Target, a bacterial DUF448 domain-containing protein: MKRGHIPHRTCKACGRSAPKSELIRLVLRQGEPVEDGAQKALGRGVYCCAEAACRNRLLTNRKKLNRAFRLQG
Starting binder, a 76-residue minibinder: SSAEFYARIAGIKNAVRRRLAAAKSKREAKRIFRDTARFLRSQPYDPYERDYVNDTIDTMEMMMFDRIDEIKAANQ

The two are predicted to dock like this:
């Protein structure tokens, strides 16, 4: 296992790929998306760029958000 | 190398994007996703590469659903 390697993730708003440390990780808490600043919360994570445009586009699109978290509806 | 791996995956994602844009039915969109996901899963990867491939498959599935929604809207 290579030291220092950071897994890459894809922004679910714009499709840019980056090391996950460069992205905002979202997790569900009581059914609602919240930011996981430490990137250590248990459960499924959904990633987006830190830019407000990407974050807002994802958070205001309930259908896309539900699909990214694998929720019904 | 890592750069070559990420470039290859980017190329596959771009090809999927193009194929989905041309898909005219839900069945066709699902086939494009399933065939690509099967291909990706069949290749050897180290643990870091496998992690990103899984992320890529998740992304392609969302692209498939977006295209299906577009097809449904166009048929209304």
């Amino acid at each position: 296992m290579k030291r220092g390697h950071i897994p890459h993730r894809t922004c679910k708003a714009c499709g840019r790929s980056a090391p996950k440390s460069e992205l905002i990780r979202l997790v569900l808490r009581q059914g609602e998306p919240v930011e996981d600043g430490a990137q250590k919360a248990l459960g499924r994570g959904v990633y987006c760029c830190a830019e407000a445009a990407c974050r807002n586009r994802l958070l205001t699109n309930r259908k896309k958000l539900n699909r990214a978290f694998r929720l019904q509806g | 190398s890592s750069a070559e791996f990420y470039a290859r995956i980017a190329g596959i994602k771009n090809a999927v994007r193009r194929r989905l844009a041309a898909a005219k039915s839900k069945r066709e969109a699902k086939r494009i996703f399933r065939d690509t996901a099967r291909f990706l899963r069949s290749q050897p990867y180290d643990p870091y590469e496998r992690d990103y491939v899984n992320d890529t498959i998740d992304t392609m599935e969302m692209m498939m659903f977006d295209r299906i929604d577009e097809i449904k809207a166009a048929n209304q």

The binder meets the target mainly through its helix 3, with helix 1 alongside. The target's site combines a strand and loop segment, His5 to Ser17, with a helical stretch from Leu58 to Ala68 and the loop residues Arg44 and Arg70. It is rich in positive charge: Arg9, Lys12, Arg44, Lys63, Lys64, Arg67 and Arg70. In the starting binder, Asp51, Asp55, Asp58, Glu61, Asp66 and Asp69 all form salt bridges with these residues. Between them, Tyr6, Tyr48, Tyr52, Thr59, Met62 and Phe65 supply packing, and Lys13 hydrogen-bonds to the target's Thr10 and Ser17. Structures and binding effects alike are calculated here; nothing has been measured.

The binder is altered by Ser2→Tyr, near the start of helix 1, where Ser2 has no steady contact with the target. Its predicted grip on the target is thereby tightened, and this mutant becomes the reference. Tyr2 now packs against the target's His5, and the binder's Tyr6 also reaches His5. A likely reason is that a large aromatic side chain covers a target surface that a small serine leaves open.

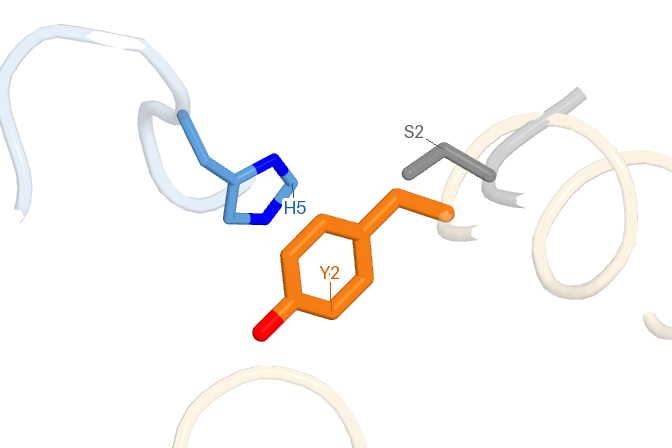
Ser2→Tyr in close-up, with the old side chain in gray, the new one in orange and the target's His5 in blue. Each close-up shows one of several predicted models, with close polar atoms joined by dashes; only those that persist from model to model count as bonds in the text.

The next mutant pairs Tyr6→Phe in helix 1 with Met62→Phe in helix 3. Tyr6 hydrogen-bonds to and packs on the target's His5 and His8, while Met62 packs on Lys12, Lys64 and Ala68. Status of the pair: predicted affinity improved over the reference, so both mutations are carried forward. Phe6 keeps only its packing on His8, whereas Phe62 adds Arg67 to its contacts. The binder's Tyr48 also gains a hydrogen bond to the backbone of Ile6. The broader aromatic surface at position 62 may help, but the two effects can't be separated.

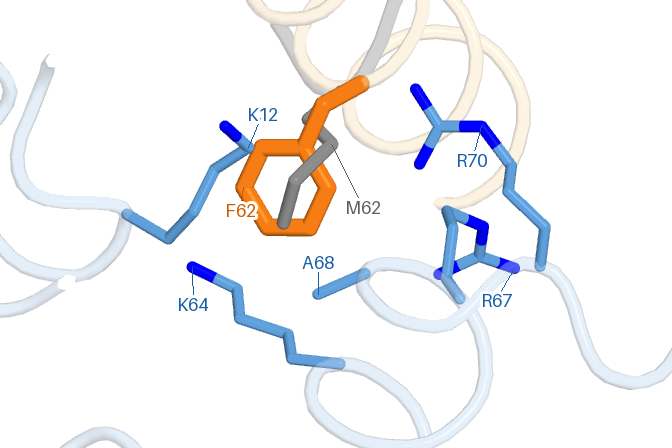
Met62→Phe in close-up, near the target's Lys12, Lys64, Arg67, Ala68 and Arg70.

Thr56→Tyr changes a helix 3 residue that has no steady contact with the target. This mutation, when placed in the reference, is predicted to shift binding unfavorably, and the reference stays as it was. Tyr56 finds no steady contact of its own, while nearby ones disappear: Phe6 with His8, Lys13 with Thr10, and the hydrogen bond from Tyr52 to Ser17. The tyrosine is probably too bulky for its surroundings.

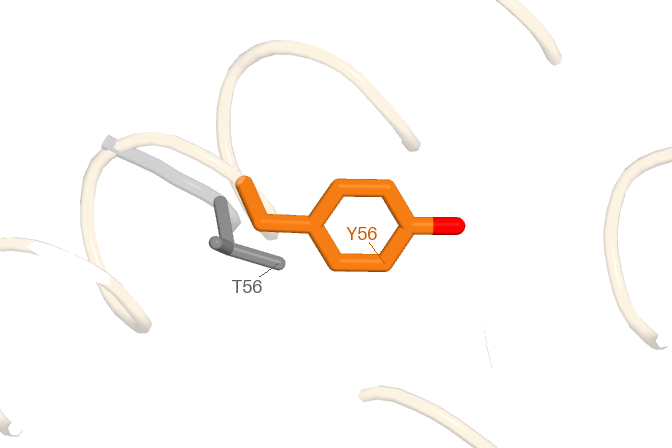
Thr56→Tyr in close-up, with no target residue near enough to be drawn.

Another double mutant combines Tyr52→Asp and Phe62→Ile, both in helix 3. Tyr52 packs on the target's His8 and Ser17 and hydrogen-bonds to Ser17; Phe62 lies against Lys12, Lys64, Arg67 and Ala68. With both mutations introduced, the predicted affinity of the binder for the target falls, and neither is kept. Asp52 does gain a salt bridge with Arg9 and hydrogen bonds to His5 and the backbone of His8, but Ile62 touches only Lys12 and Arg67. Lost aromatic packing probably outweighs the new polar contacts, though the share of each mutation is unknown.

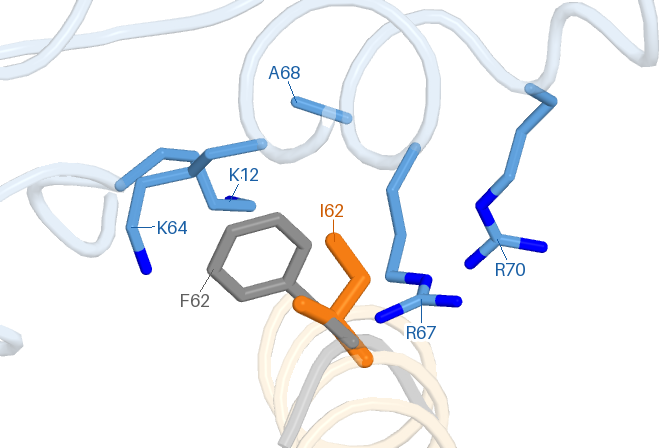
Phe62→Ile in close-up, near the target's Lys12, Lys64, Arg67, Ala68 and Arg70.

Lys13→Ala in helix 1 is tried together with Tyr52→Phe in helix 3. Lys13 hydrogen-bonds to the target's Thr10 and Ser17, and Tyr52 has the contacts just described. In the event of this pair, affinity for the target will probably increase; the mutant becomes the new reference. Ala13 makes no steady contact, but Phe52 packs on His8, Arg9, Thr10 and Ser17. Binder residues Arg17 and Thr59 also gain hydrogen bonds, to the backbone of Cys14 and to Thr10 and Lys12. The wider packing of Phe52 is a plausible cause, although the loss of a positive charge at position 13 may contribute.

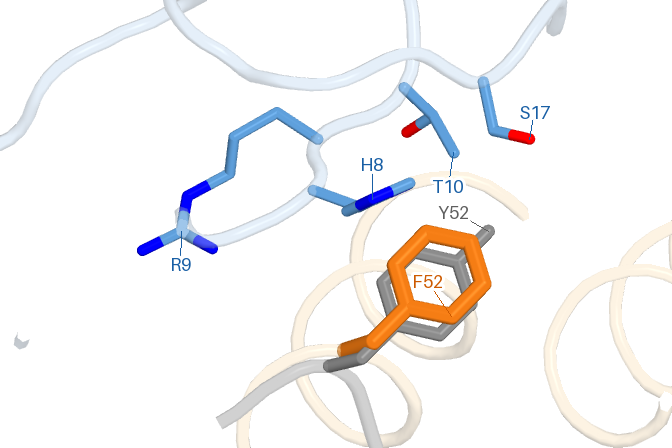
Tyr52→Phe in close-up, near the target's His8, Arg9, Thr10 and Ser17.

The binder is altered by Phe62→Leu alone, at the helix 3 position that packs on Lys12, Lys64, Arg67 and Ala68. Its predicted grip on the target is kept about as it was, and the reference retains Phe62. Leu62 still packs on Lys12, Arg67 and Ala68, giving up only Lys64. The salt bridge with Lys12 passes from the binder's Asp58 to its Asp55. Leucine, also nonpolar, seems to preserve enough of the packing.

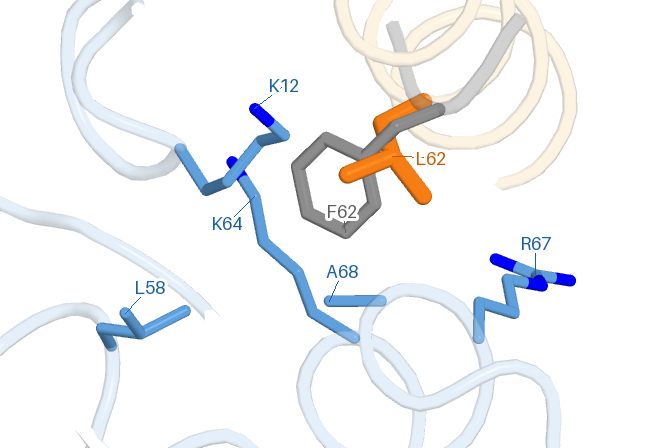
Phe62→Leu in close-up, near the target's Lys12, Leu58, Lys64, Arg67 and Ala68.

Asp52 and Ile62 return together in a mutant with Phe52→Asp and Phe62→Ile, now without Lys13. Phe52 packs on His8, Arg9, Thr10 and Ser17, and Phe62 on its usual four residues. Status of the pair: predicted affinity greatly diminished versus the reference, which is unchanged. Asp52 again pairs with Arg9 and bonds to His5 and the backbone of His8, while Ile62 still packs on Lys12, Arg67 and Ala68 and reaches Arg70. Tyr48 loses its contacts with Ile6. A small charged residue probably cannot replace the aromatic packing at position 52, but the pair doesn't prove this.

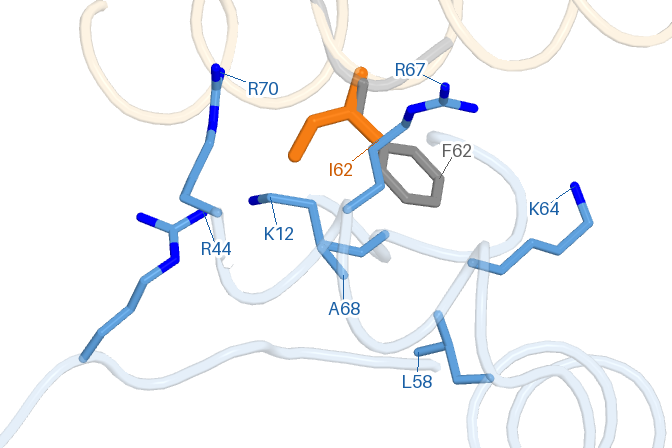
Phe62→Ile in close-up, near the target's Lys12, Arg44, Leu58, Lys64, Arg67, Ala68 and Arg70.

Asp58→Trp replaces a helix 3 residue that forms salt bridges with the target's Lys12, Arg44 and Arg70. This mutation, when placed in the reference, is predicted to shift binding strongly in the unfavorable direction, and it is dropped. Trp58 packs on Arg44 alone, and the binder's Glu61 loses its salt bridge with Arg70. An uncharged side chain cannot balance three positive charges, which is the likely reason.

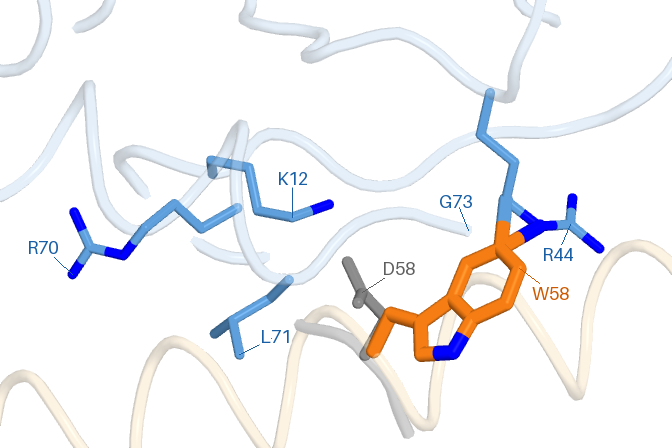
Asp58→Trp in close-up, near the target's Lys12, Arg44, Arg70, Leu71 and Gly73.

The next mutant joins Asp55→Glu and Phe65→Arg in helix 3. Asp55 packs on the target's Arg9 and hydrogen-bonds to Thr10, including its backbone; Phe65 packs on Arg67. With these mutations introduced, the predicted affinity of the binder for the target falls sharply, leaving the reference in place. Neither new side chain is positioned reliably in the model, so its contacts cannot be read. Arg65 would bring positive charge towards Arg67, a possible source of repulsion, but Glu55 could equally be at fault.

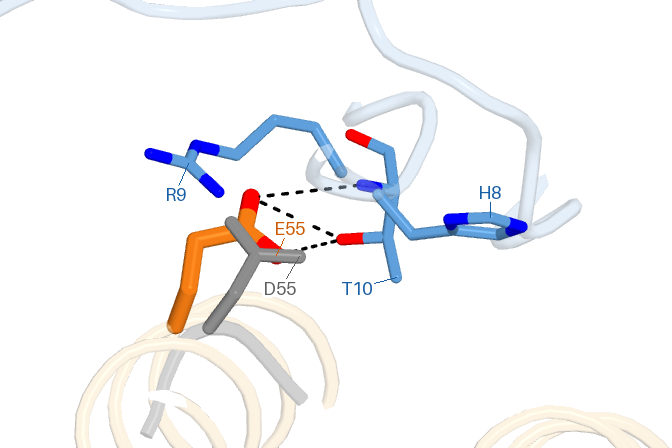
Asp55→Glu in close-up, near the target's His8, Arg9 and Thr10.

Ala10→Pro in helix 1 comes with Phe62→His in helix 3. Ala10 makes only slight contact with the target's Ser17, while Phe62 packs on Lys12, Lys64, Arg67 and Ala68. In the event of this pair, affinity for the target will probably decrease by a large margin, and the reference stands. The model gives no trustworthy placement for either new residue. Proline generally fits poorly inside a helix, and histidine is more polar than phenylalanine; either could contribute.

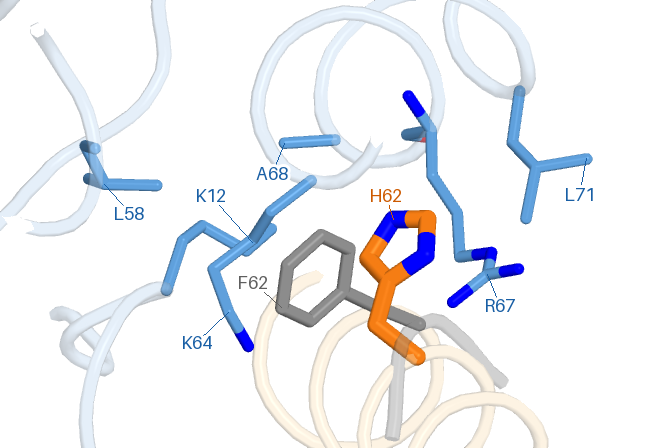
Phe62→His in close-up, near the target's Lys12, Leu58, Lys64, Arg67, Ala68 and Leu71.

The binder is altered by Ala10→Ser and Phe62→Thr, at the same two positions with the same starting contacts. Its predicted grip on the target is kept about as it was, and neither mutation is adopted. Ser10 hydrogen-bonds to Ser17. Thr62 packs on Lys12 and Ala68 and hydrogen-bonds to Arg70, while Asp69 loses its salt bridge with Lys63. The new polar contacts may offset the reduced packing.

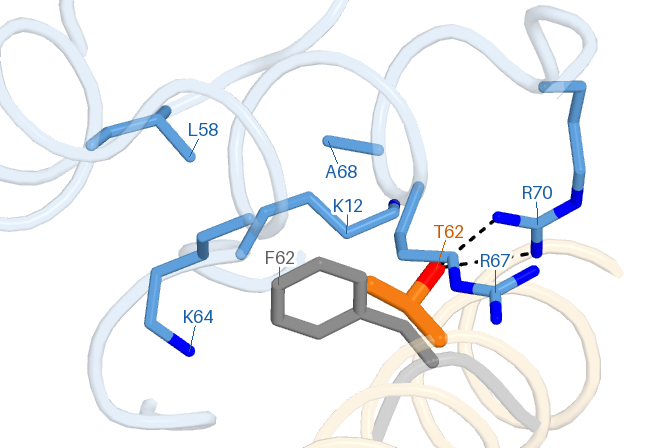
Phe62→Thr in close-up, near the target's Lys12, Leu58, Lys64, Arg67, Ala68 and Arg70.

Phe52→Met and Phe65→Leu are introduced together in helix 3. Phe52 packs on the target's His8, Arg9, Thr10 and Ser17; Phe65 packs on Arg67. Status of the pair: predicted affinity much diminished versus the reference, which remains unchanged. Met52 keeps only His8, whereas Leu65 still packs on Arg67. The narrower packing at position 52 is the more visible loss, though the pair leaves the cause unsettled.

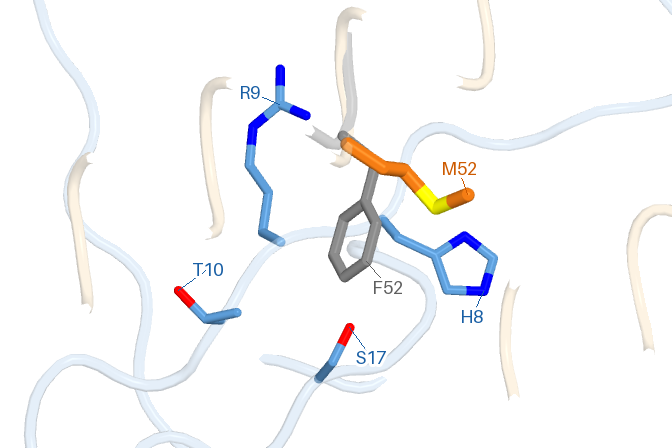
Phe52→Met in close-up, near the target's His8, Arg9, Thr10 and Ser17.

Phe52→Asn tests the same position by itself, against the same four target contacts. This mutation, when placed in the reference, is predicted to shift binding strongly and unfavorably, so Phe52 stays. Asn52 makes only slight contact with His8 and Ser17, and Arg17 loses its hydrogen bond to the backbone of Cys14. A small polar side chain probably leaves too much of this surface uncovered.

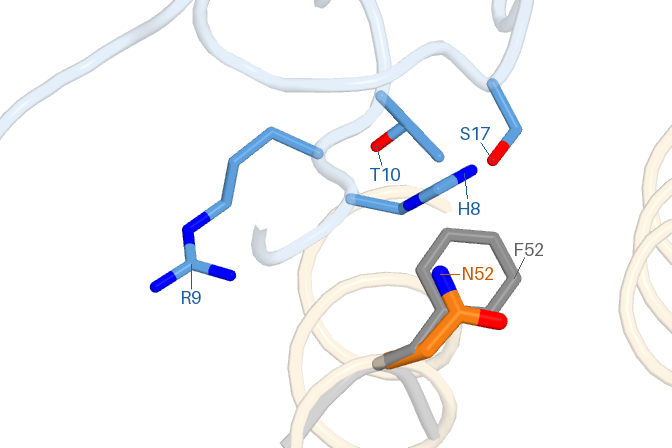
Phe52→Asn in close-up, near the target's His8, Arg9, Thr10 and Ser17.

Arg17→Gln in helix 1 is paired with Asp66→Ser in helix 3. Arg17 hydrogen-bonds to the backbone of the target's Cys14, and Asp66 forms a salt bridge with Lys64. With both introduced, the predicted affinity of the binder for the target holds roughly steady, and the reference is retained. Gln17 keeps the bond to Cys14, while Ser66 has only marginal contact with Lys64. The preserved hydrogen bond may explain the tolerance at position 17; the salt bridge at 66 seems dispensable in this pairing.

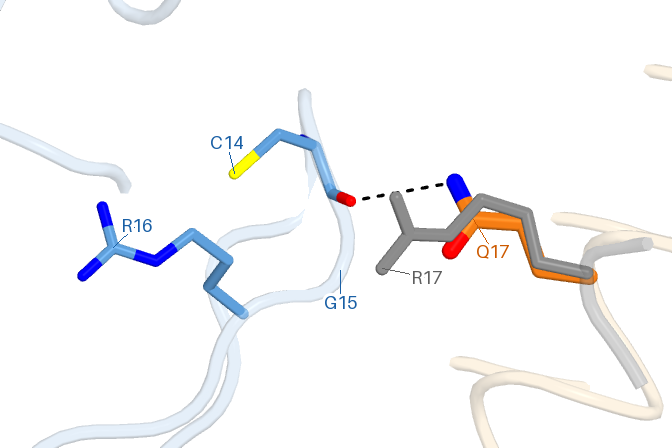
Arg17→Gln in close-up, near the target's Cys14, Gly15 and Arg16.

Phe6→Tyr in helix 1 is combined with Thr56→Gln in helix 3. Phe6 packs on the target's His8, and Thr56 makes slight contact with Thr10. In the event of this pair, affinity for the target will probably decrease greatly, and the reference is kept. Yet Tyr6 adds a hydrogen bond to His8, and Gln56 bonds to Thr10 and Ser17. Elsewhere, Arg17, Tyr48 and Phe52 each lose a contact. The new contacts do not explain so large a drop, and its source within the pair is unclear.

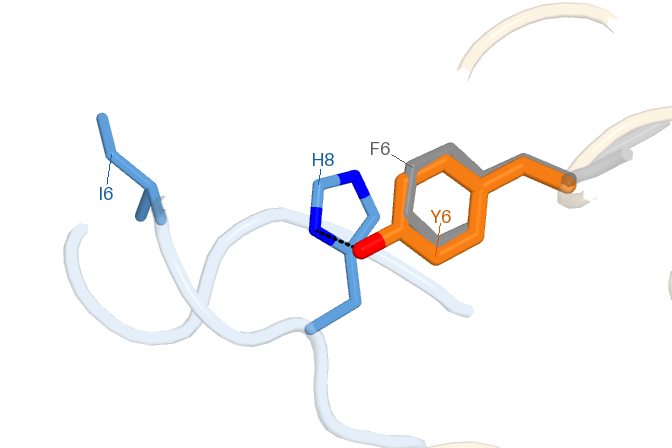
Phe6→Tyr in close-up, near the target's Ile6 and His8.

The binder is altered by Phe62→Leu and Phe65→Tyr, both in helix 3. Phe62 packs on Lys12, Lys64, Arg67 and Ala68, and Phe65 on Arg67. Its predicted grip on the target is kept about as it was, and the reference does not change. Leu62 retains all but Lys64, and Tyr65 still packs on Arg67. Keeping a nonpolar residue at 62 and an aromatic one at 65 probably preserves most of the packing.

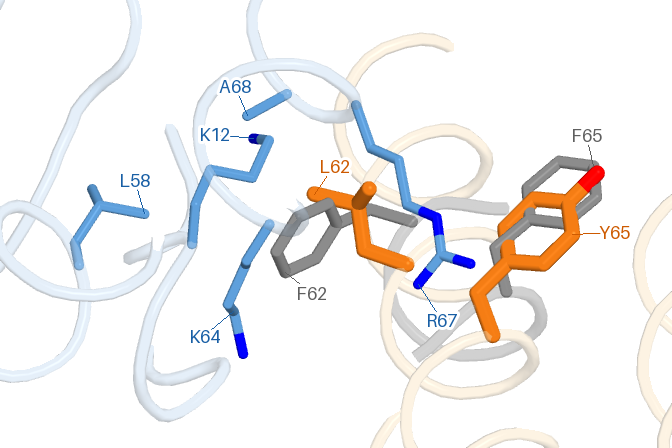
Phe62→Leu and Phe65→Tyr in close-up, near the target's Lys12, Leu58, Lys64, Arg67 and Ala68.

The best design overall is therefore the reference carrying Ser2→Tyr, Tyr6→Phe, Lys13→Ala, Tyr52→Phe and Met62→Phe, and its predicted affinity is far better than that of the starting binder: SYAEFFARIAGIANAVRRRLAAAKSKREAKRIFRDTARFLRSQPYDPYERDFVNDTIDTMEFMMFDRIDEIKAANQ

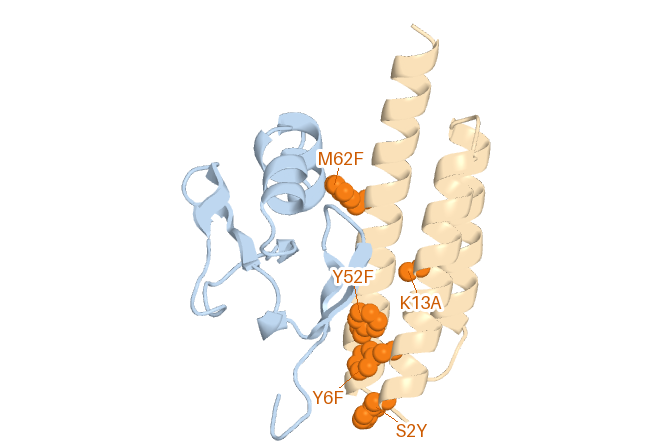
The whole final complex, with the target in pale blue, the binder in pale orange and the side chains that differ from the start as orange spheres.

For this target, the predictions favor a binder that joins aromatic packing to well-placed negative charge. Position 52 is the clearest case: phenylalanine covers His8, Arg9, Thr10 and Ser17, and asparagine alone is predicted to cost much affinity. Aspartate and methionine also fare badly there, though only in pairs. Position 2 favors tyrosine over serine, against His5. Phenylalanine at position 6 appears in a favorable pair, and its reversal to tyrosine in an unfavorable one, so that preference is tentative.

Position 62 is more forgiving. Phenylalanine and leucine are predicted to be about equal, and threonine is tolerated alongside Ser10, so some packing on Lys12 and Ala68 may suffice. At position 65, tyrosine is tolerated beside Leu62; arginine and leucine appear only in poor pairs.

Among the acids, Asp58 has the strongest support, since it faces Lys12, Arg44 and Arg70 and its replacement by tryptophan alone is predicted to be very costly. Asp55 is best kept, though its glutamate variant was never isolated. Asp66 looks less critical, and glutamine can apparently stand in for Arg17. Asp51, Glu61 and Asp69 also form salt bridges with the target, but were never varied.

What to avoid, on these predictions, is a small polar residue at position 52, the loss of negative charge at 58, and a bulky tyrosine at 56. Proline at position 10 and arginine at 65 are also poor bets, with less certainty because each was tried only in company. New hydrogen bonds or salt bridges do not reliably repay lost packing.